The target was a DUF2690 domain-containing protein from Actinomycetes.

Target sequence: MKKALPIIAAAVAGLLAPGVAHAETPPGCASAQQIGSTAYVKMGGQTAASVKQFAGCGTNWGYVFVWADWAAKYDLFHVTAAVTTDDGTNHGKVIGRVDQREVWSKATATIASCTRALGVVSLGEDGWSAYSSRRC

Starting nanobody, numbered sequentially along the chain: EVQLVESGGGVVQPGGSLRLSCAASGFTDDDPIVYWYRQAAGIERELIARITFDGETNYVDSVKGRFTISRDNSENTMYLQMNSLRAEDTGLYYCAKFRQISPHRLKLIWGQGTLVTVSS

The predicted pose of the binder on its target:
């Protein structure tokens, strides 16, 4: 069974920037922007999800977005998002609901640290992970 | 060595209660999100409950309101309180958590399980 993408385009006729249609905005900080580069959670030769780090309002977030093509093939998955500091500590860890495709970590007071976003996709007894680029 | 040891299973009548325990050892850097699964004869193990390190819980509908998962981080132990038990709750109960097995792969691990039998 195919799931519909939950994308609502606010204004397409004006040639808006590609990311605006998704409104990738953490709860409570409309000014947050992605920092560093996107990483990808790989399941064998397939990409399951994008992993991004955001910063704004004095805080960091991890963000995980499961790709539509992958979610069309697999049900009953879980997504974990977090911000990881250099000492290996995971901050703000959130596990999404079953089949939740977009998961934000909690806001973390880690802006003064070097950080990465951690993303994990779990399916049955298996999990796959990726870290976004390190940013200080 | 990473280990999970379940205990507290037994025989109980319908409507009764049991409290299961899960002792974890050998984990080094994990943020311990811990799961309870159960397995009835002839059926695949099914997830029934989970708890995060900070105490956020989730349950499947079949146990919601009857089972309560909790944890004691000071003793590295977690619990499943099972109330209003029914015959269909009979099975082998496992606690489980993910262990990283390579840089990009995790695998769910669990112990030997503890048997719960609900019968009159």
């Amino acid at each position: 069974m195919k799931k519909a993408l939950p994308i609502i385009a606010a204004a397409v006729a004006g040639l808006l920037a590609p990311g605006v249609a998704h409104a990738e905005t953490p709860p409570g900080c409309a000014s947050a922007q992605q920092i560093g580069s996107t990483a990808y959670v790989k399941m064998g030769g397939q990409t399951a999800a994008s992993v991004k780090q955001f910063a704004g309002c004095g805080t960091n977030w991890g963000y995980v977005f499961v790709w539509a093509d992958w979610a069309a093939k697999y049900d009953l998955f879980h997504v974990t998002a977090a911000v990881t500091t250099d000492d290996g500590t995971n901050h703000g860890k959130v596990i999404g609901r079953v089949d939740q495709r977009e998961v934000w970590s909690k806001a973390t007071a880690t802006i003064a640290s070097c950080t990465r976003a951690l993303g994990v996709v779990s399916l049955g007894e298996d999990g796959w992970s990726a870290y976004s680029s390190r940013r200080c | 060595e990473v280990q999970l040891v379940e205990s507290g299973g037994g025989v109980v009548q319908p409507g009764g209660s049991l409290r299961l325990s899960c002792a974890a050892s050998g984990f080094t850097d994990d943020d311990p999100i811990v799961y309870w699964y159960r397995q009835a004869a002839g059926i695949e193990r099914e997830l029934i409950a989970r708890i995060t390190f900070d105490g956020e819980t989730n349950y499947v509908d079949s146990v919601k309101g009857r089972f309560t998962i909790s944890r004691d981080n000071s003793e590295n132990t977690m619990y499943l309180q099972m109330n209003s038990l029914r015959a269909e709750d009979t099975g082998l109960y496992y606690c489980a958590k993910f262990r990283q097995i390579s840089p990009h792969r995790l695998k769910l691990i669990w112990g030997q399980g503890t048997l719960v039998t609900v019968s009159s």

All structures and binding effects described here were predicted by computation, and none was measured.

The first candidate carried L108V in CDR3, and with it the target was predicted to be engaged worse than by the starting nanobody. Leucine and valine both made a backbone-to-backbone hydrogen bond with target E125 and packed against that residue, so the contacts did not explain the loss. The longer reach of leucine may have given a closer fit. The starting design remained the current lead.

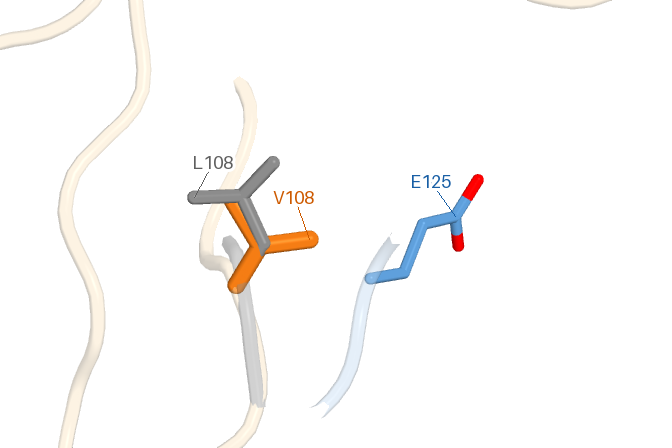
L108V beside target E125, with the old side chain in gray, the new one in orange and the target in blue. Here and below, any dashes link polar atoms that lie close in one sampled model; the text follows the consensus of the predictions, so the two can differ.

R50W, in CDR2, gave a binder expected to be on par with the current lead. The arginine had hydrogen-bonded to target H78 and the backbone of target G96 while resting against target I95. Tryptophan gave up those bonds and lay against target I95, R97 and V98. Elsewhere, binder Y35 gained a hydrogen bond and packing with target H78, and the backbone of binder D31 bonded to target K93. Gains and losses may have cancelled, and the substitution was not kept.

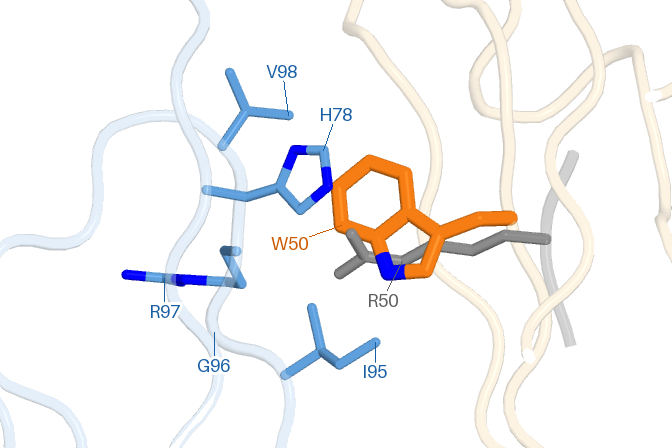
R50W with target H78, I95, G96, R97 and V98.

Engineered into CDR1 of the current lead, P32D tightened predicted binding. Neither proline nor aspartate held a steady contact with the target at this stage, so direct contacts did not account for the gain. Replacing proline frees the backbone and aspartate adds a negative charge, either of which might have helped the loop settle near target K93. This candidate became the current lead.

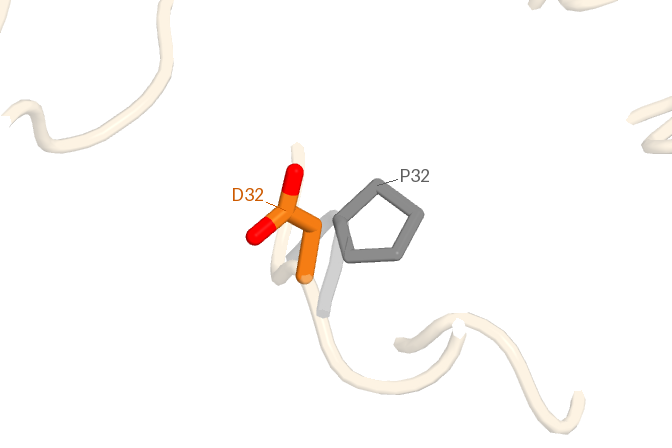
P32D, with the old binder laid onto the new pose and no target residue close enough to be drawn.

With T52I applied in CDR2, modelled binding was about maintained. The threonine had only grazed target I95, and the isoleucine found no lasting partner, although binder R50 gained packing against target H78. A more hydrophobic side chain apparently offered little when it had no surface to cover. The current lead kept T52.

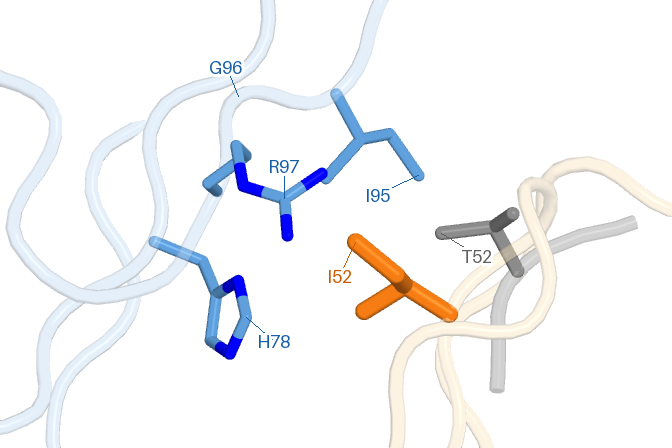
T52I with target H78, I95, G96 and R97.

The predicted effect of the CDR3 substitution Q100R on binding was essentially null. Glutamine had brushed target S129, whereas arginine formed a hydrogen bond to it. Binder R105 also gained a hydrogen bond to the backbone of target G127, while binder L106 lost its packing against target W128. New hydrogen bonds replace bonds to water and often yield little, and the lost packing may have offset any benefit. Q100R was not carried forward.

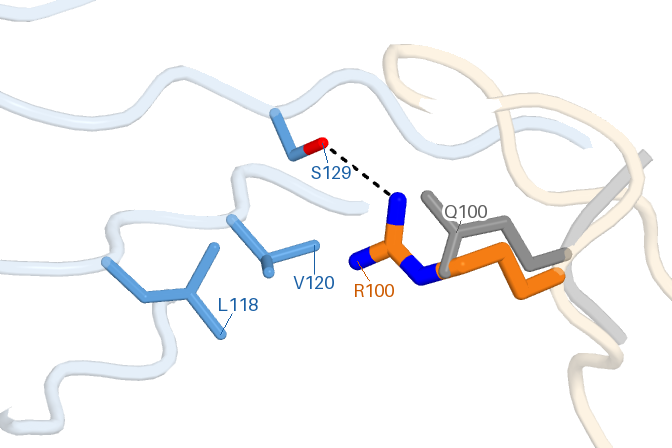
Q100R with target L118, V120 and S129.

D31S, in CDR1, was computed to be affinity-neutral. D31 had formed a salt bridge with target K93 in the starting design, but in the current lead it hardly reached that lysine. Serine made only glancing contact with target K93 and I95, and binder K107 gained packing against target D126. There seemed to be little left to lose at position 31, and the aspartate stayed.

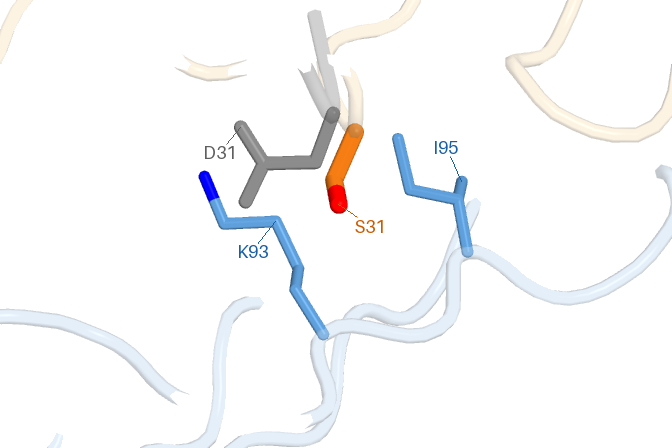
D31S with target K93 and I95.

With Y35N in place in CDR1, the target was predicted to be engaged about as well as by the current lead. The tyrosine had hydrogen-bonded to target H78 and packed against it, while the shorter asparagine made no stable contact. Binder R50 picked up packing against the same histidine, which may have compensated for the missing ring. Y35 was retained.

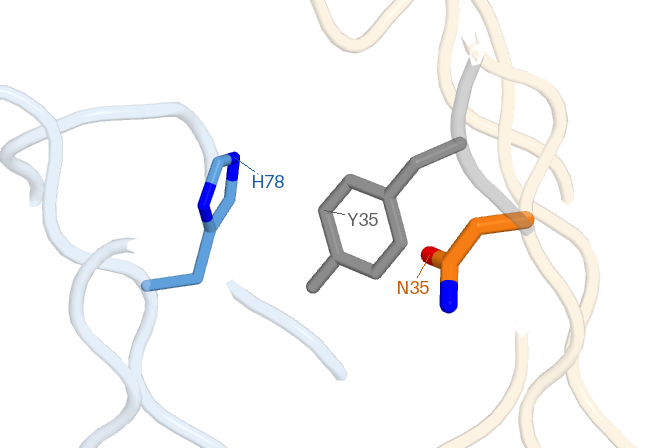
Y35N with target H78.

The candidate bearing F53P in CDR2 was predicted to bind more tightly than the current lead. Despite its size, the phenylalanine had made no steady contact with the target. Proline packed against target I95, and binder E56 came to rest on target R97. Because proline restricts the backbone, it may have held CDR2 in a shape suited to this target loop while supplying a small nonpolar surface of its own. F53P joined P32D in the current lead.

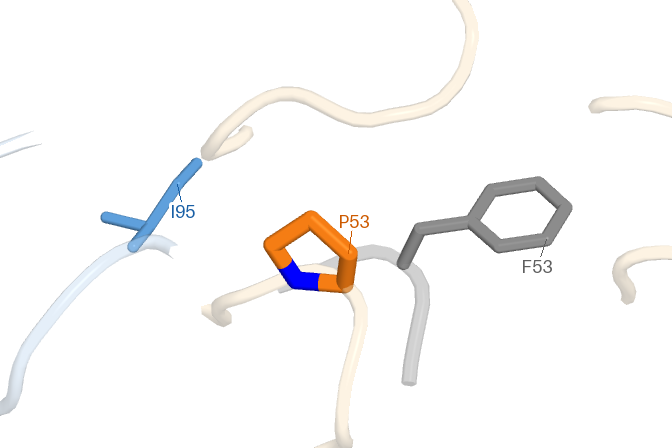
F53P with target I95.

Introduced into CDR3 of the current lead, L108N loosened modelled binding. Asparagine kept both the backbone hydrogen bond and the packing with target E125, so again the contacts did not reveal the cause. Since a smaller nonpolar residue and a polar one had both fallen short, the position probably favored the size, shape and hydrophobicity of leucine in combination. L108 stayed.

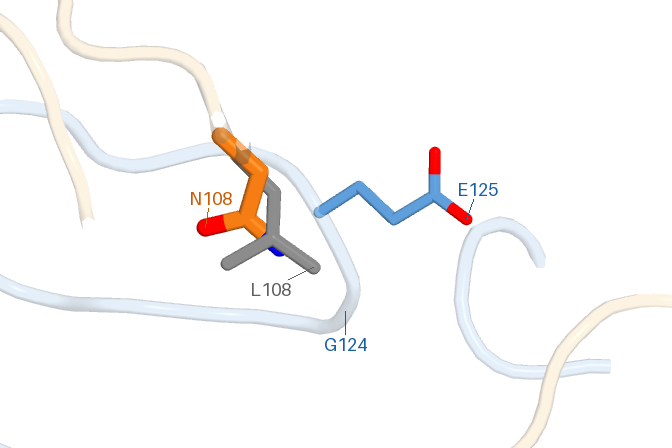
L108N with target G124 and E125.

With F98L applied in CDR3, binding was expected to hold at about the same level. The phenylalanine ring had spread across target S122, E125 and D126, whereas leucine reached only D126. The wider coverage therefore seemed dispensable, at least while a hydrophobic side chain still occupied the position. The substitution was not adopted.

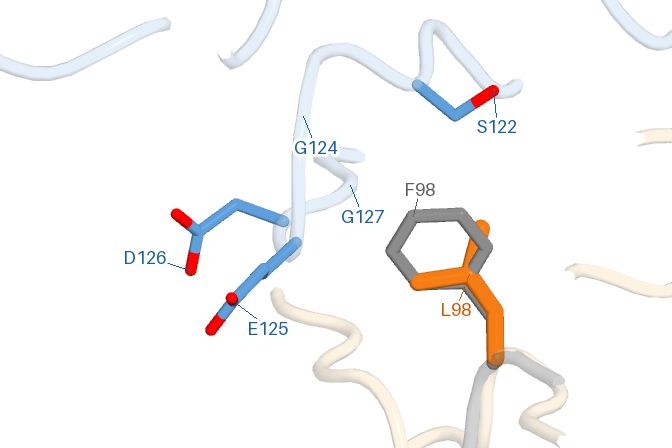
F98L with target S122, G124, E125, D126 and G127.

The computed effect of P53V, in CDR2, on binding was unfavorable. Proline had packed against target I95, and valine made no persistent contact with the target. Valine is nonpolar and similar to proline in size, yet it failed to engage I95, just as phenylalanine had. This suggested that the benefit came from the ring or backbone geometry of proline more than from hydrophobicity alone. The current lead kept P53.

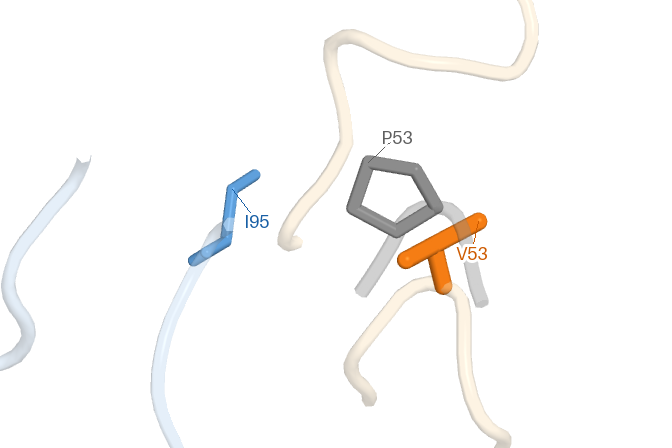
P53V with target I95.

R105V, in CDR3, was predicted to be affinity-neutral. The arginine had formed a salt bridge with target D126, hydrogen-bonded to the backbone of target G127 and lain against target W128. Valine merely skimmed target G127 and S129, so the contacts alone would have suggested a loss. Perhaps the arginine's interactions only just repaid the cost of ordering and desolvating a long charged side chain. R105 was left in place.

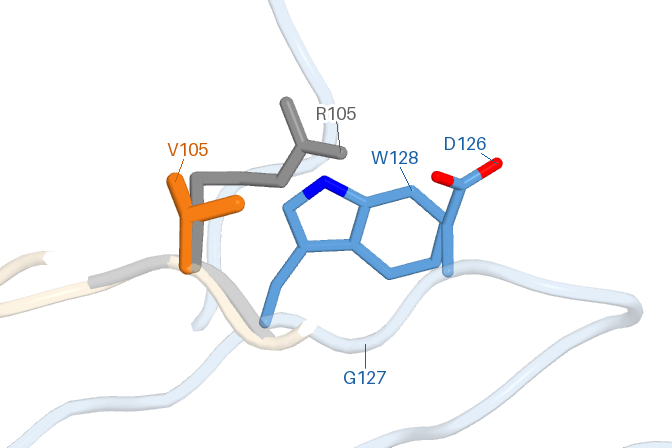
R105V with target D126, G127 and W128.

T52I was tried again, now next to P53, and with it the target was predicted to be engaged better than by the current lead. The threonine had made only faint contact with target H78. Isoleucine packed against target R97, and binder D54 gained a salt bridge with that arginine. This candidate differed from the earlier T52I candidate only by F53P, so the proline had probably positioned CDR2 where the isoleucine could find a partner. T52I was carried forward with P32D and F53P.

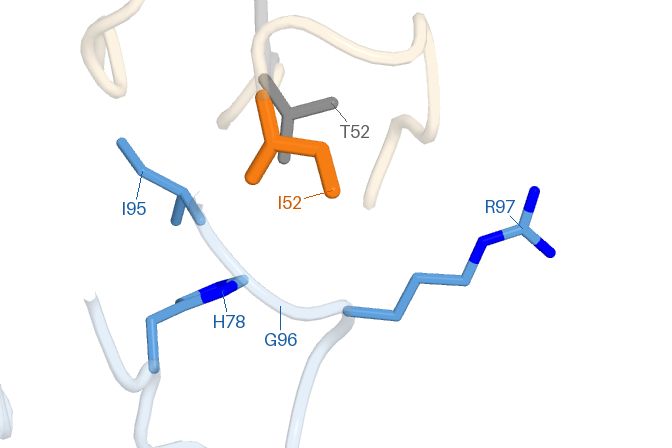
T52I with target H78, I95, G96 and R97, with the old binder laid onto the new pose.

D32L, in CDR1, gave a binder expected to be far looser than the current lead. By this stage D32 formed a salt bridge with target K93, whereas leucine only brushed target K93 and I95. The changes extended to CDR2, where I52 lost its packing and D54 its salt bridge with target R97. The aspartate, now favored over both proline and leucine, may have anchored a pose on which both binder loops depended. It was retained.

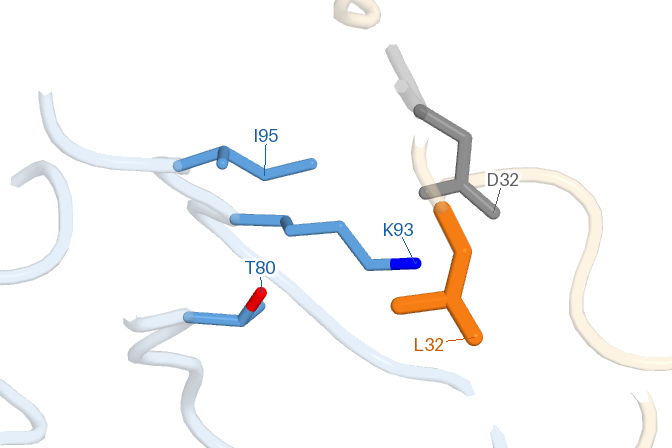
D32L with target T80, K93 and I95.

Built into CDR3 of the current lead, I101V roughly preserved predicted binding. Neither side chain was in steady contact with the target, which was consistent with the small effect of removing a methyl group. Binder D31 lost its packing against target K93 at no apparent cost. The current lead was unchanged.

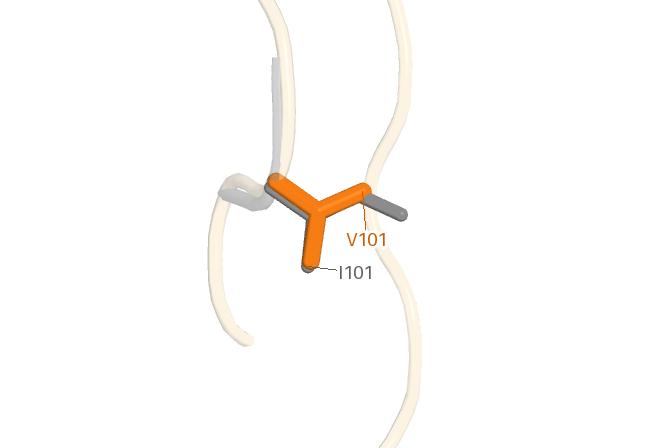
I101V, with no target residue close enough to be drawn.

With I33N applied in CDR1, modelled binding was greatly reduced. The isoleucine had packed against target H78 and I95. Asparagine still lay against I95 but met H78 through a hydrogen bond, and binder Y35 gained a hydrogen bond and packing with that histidine. Meanwhile, binder D31 and I52 lost their packing against target K93 and R97, respectively, and binder framework residue R45 lost its salt bridge with target E125. Such scattered losses suggested that a nonpolar side chain at position 33 helped seat the whole nanobody, and that new hydrogen bonds could not replace it. I33N was discarded.

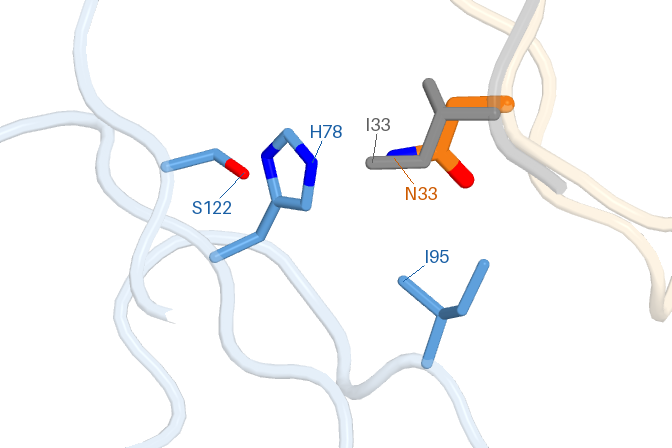
I33N with target H78, I95 and S122.

The best design overall was P32D/T52I/F53P. It was predicted to bind far better than the starting nanobody, and its interface was modelled with confidence.

Final sequence: EVQLVESGGGVVQPGGSLRLSCAASGFTDDDDIVYWYRQAAGIERELIARIIPDGETNYVDSVKGRFTISRDNSENTMYLQMNSLRAEDTGLYYCAKFRQISPHRLKLIWGQGTLVTVSS

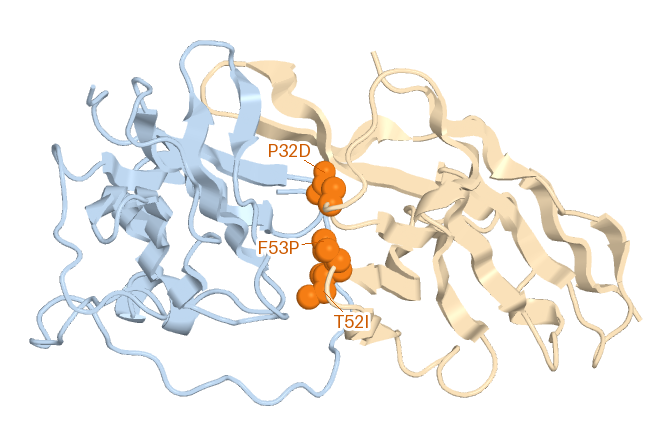
The whole final complex, with the target in pale blue, the binder in pale orange and the side chains changed by P32D/T52I/F53P as orange spheres.

Against this target, the predictions favored a binder whose CDR1 and CDR2 fitted the surface formed by target H78, K93, I95 and R97. In CDR1, this meant an aspartate at position 32 to pair with target K93 and a nonpolar isoleucine at 33 against target H78 and I95. In CDR2, it meant a proline at 53 against target I95 and an isoleucine at 52 against target R97, with binder D54 supplying a complementary charge. The isoleucine helped only once the proline was present, so a neutral substitution could merit another try after a neighbor had changed.

In CDR3, binder H104, L106 and L108 paired backbone to backbone with target S129, G127 and E125, and the predictions preferred leucine at 108 even though its replacements kept that pairing. Binder positions 31, 35, 50, 98, 100, 101 and 105 each tolerated the one substitution tried there, without a clear gain. The changes to avoid, according to the predictions, were trading the charge at 32 for a hydrophobic side chain, placing a polar residue at 33, giving up the proline at 53, and making 108 smaller or polar.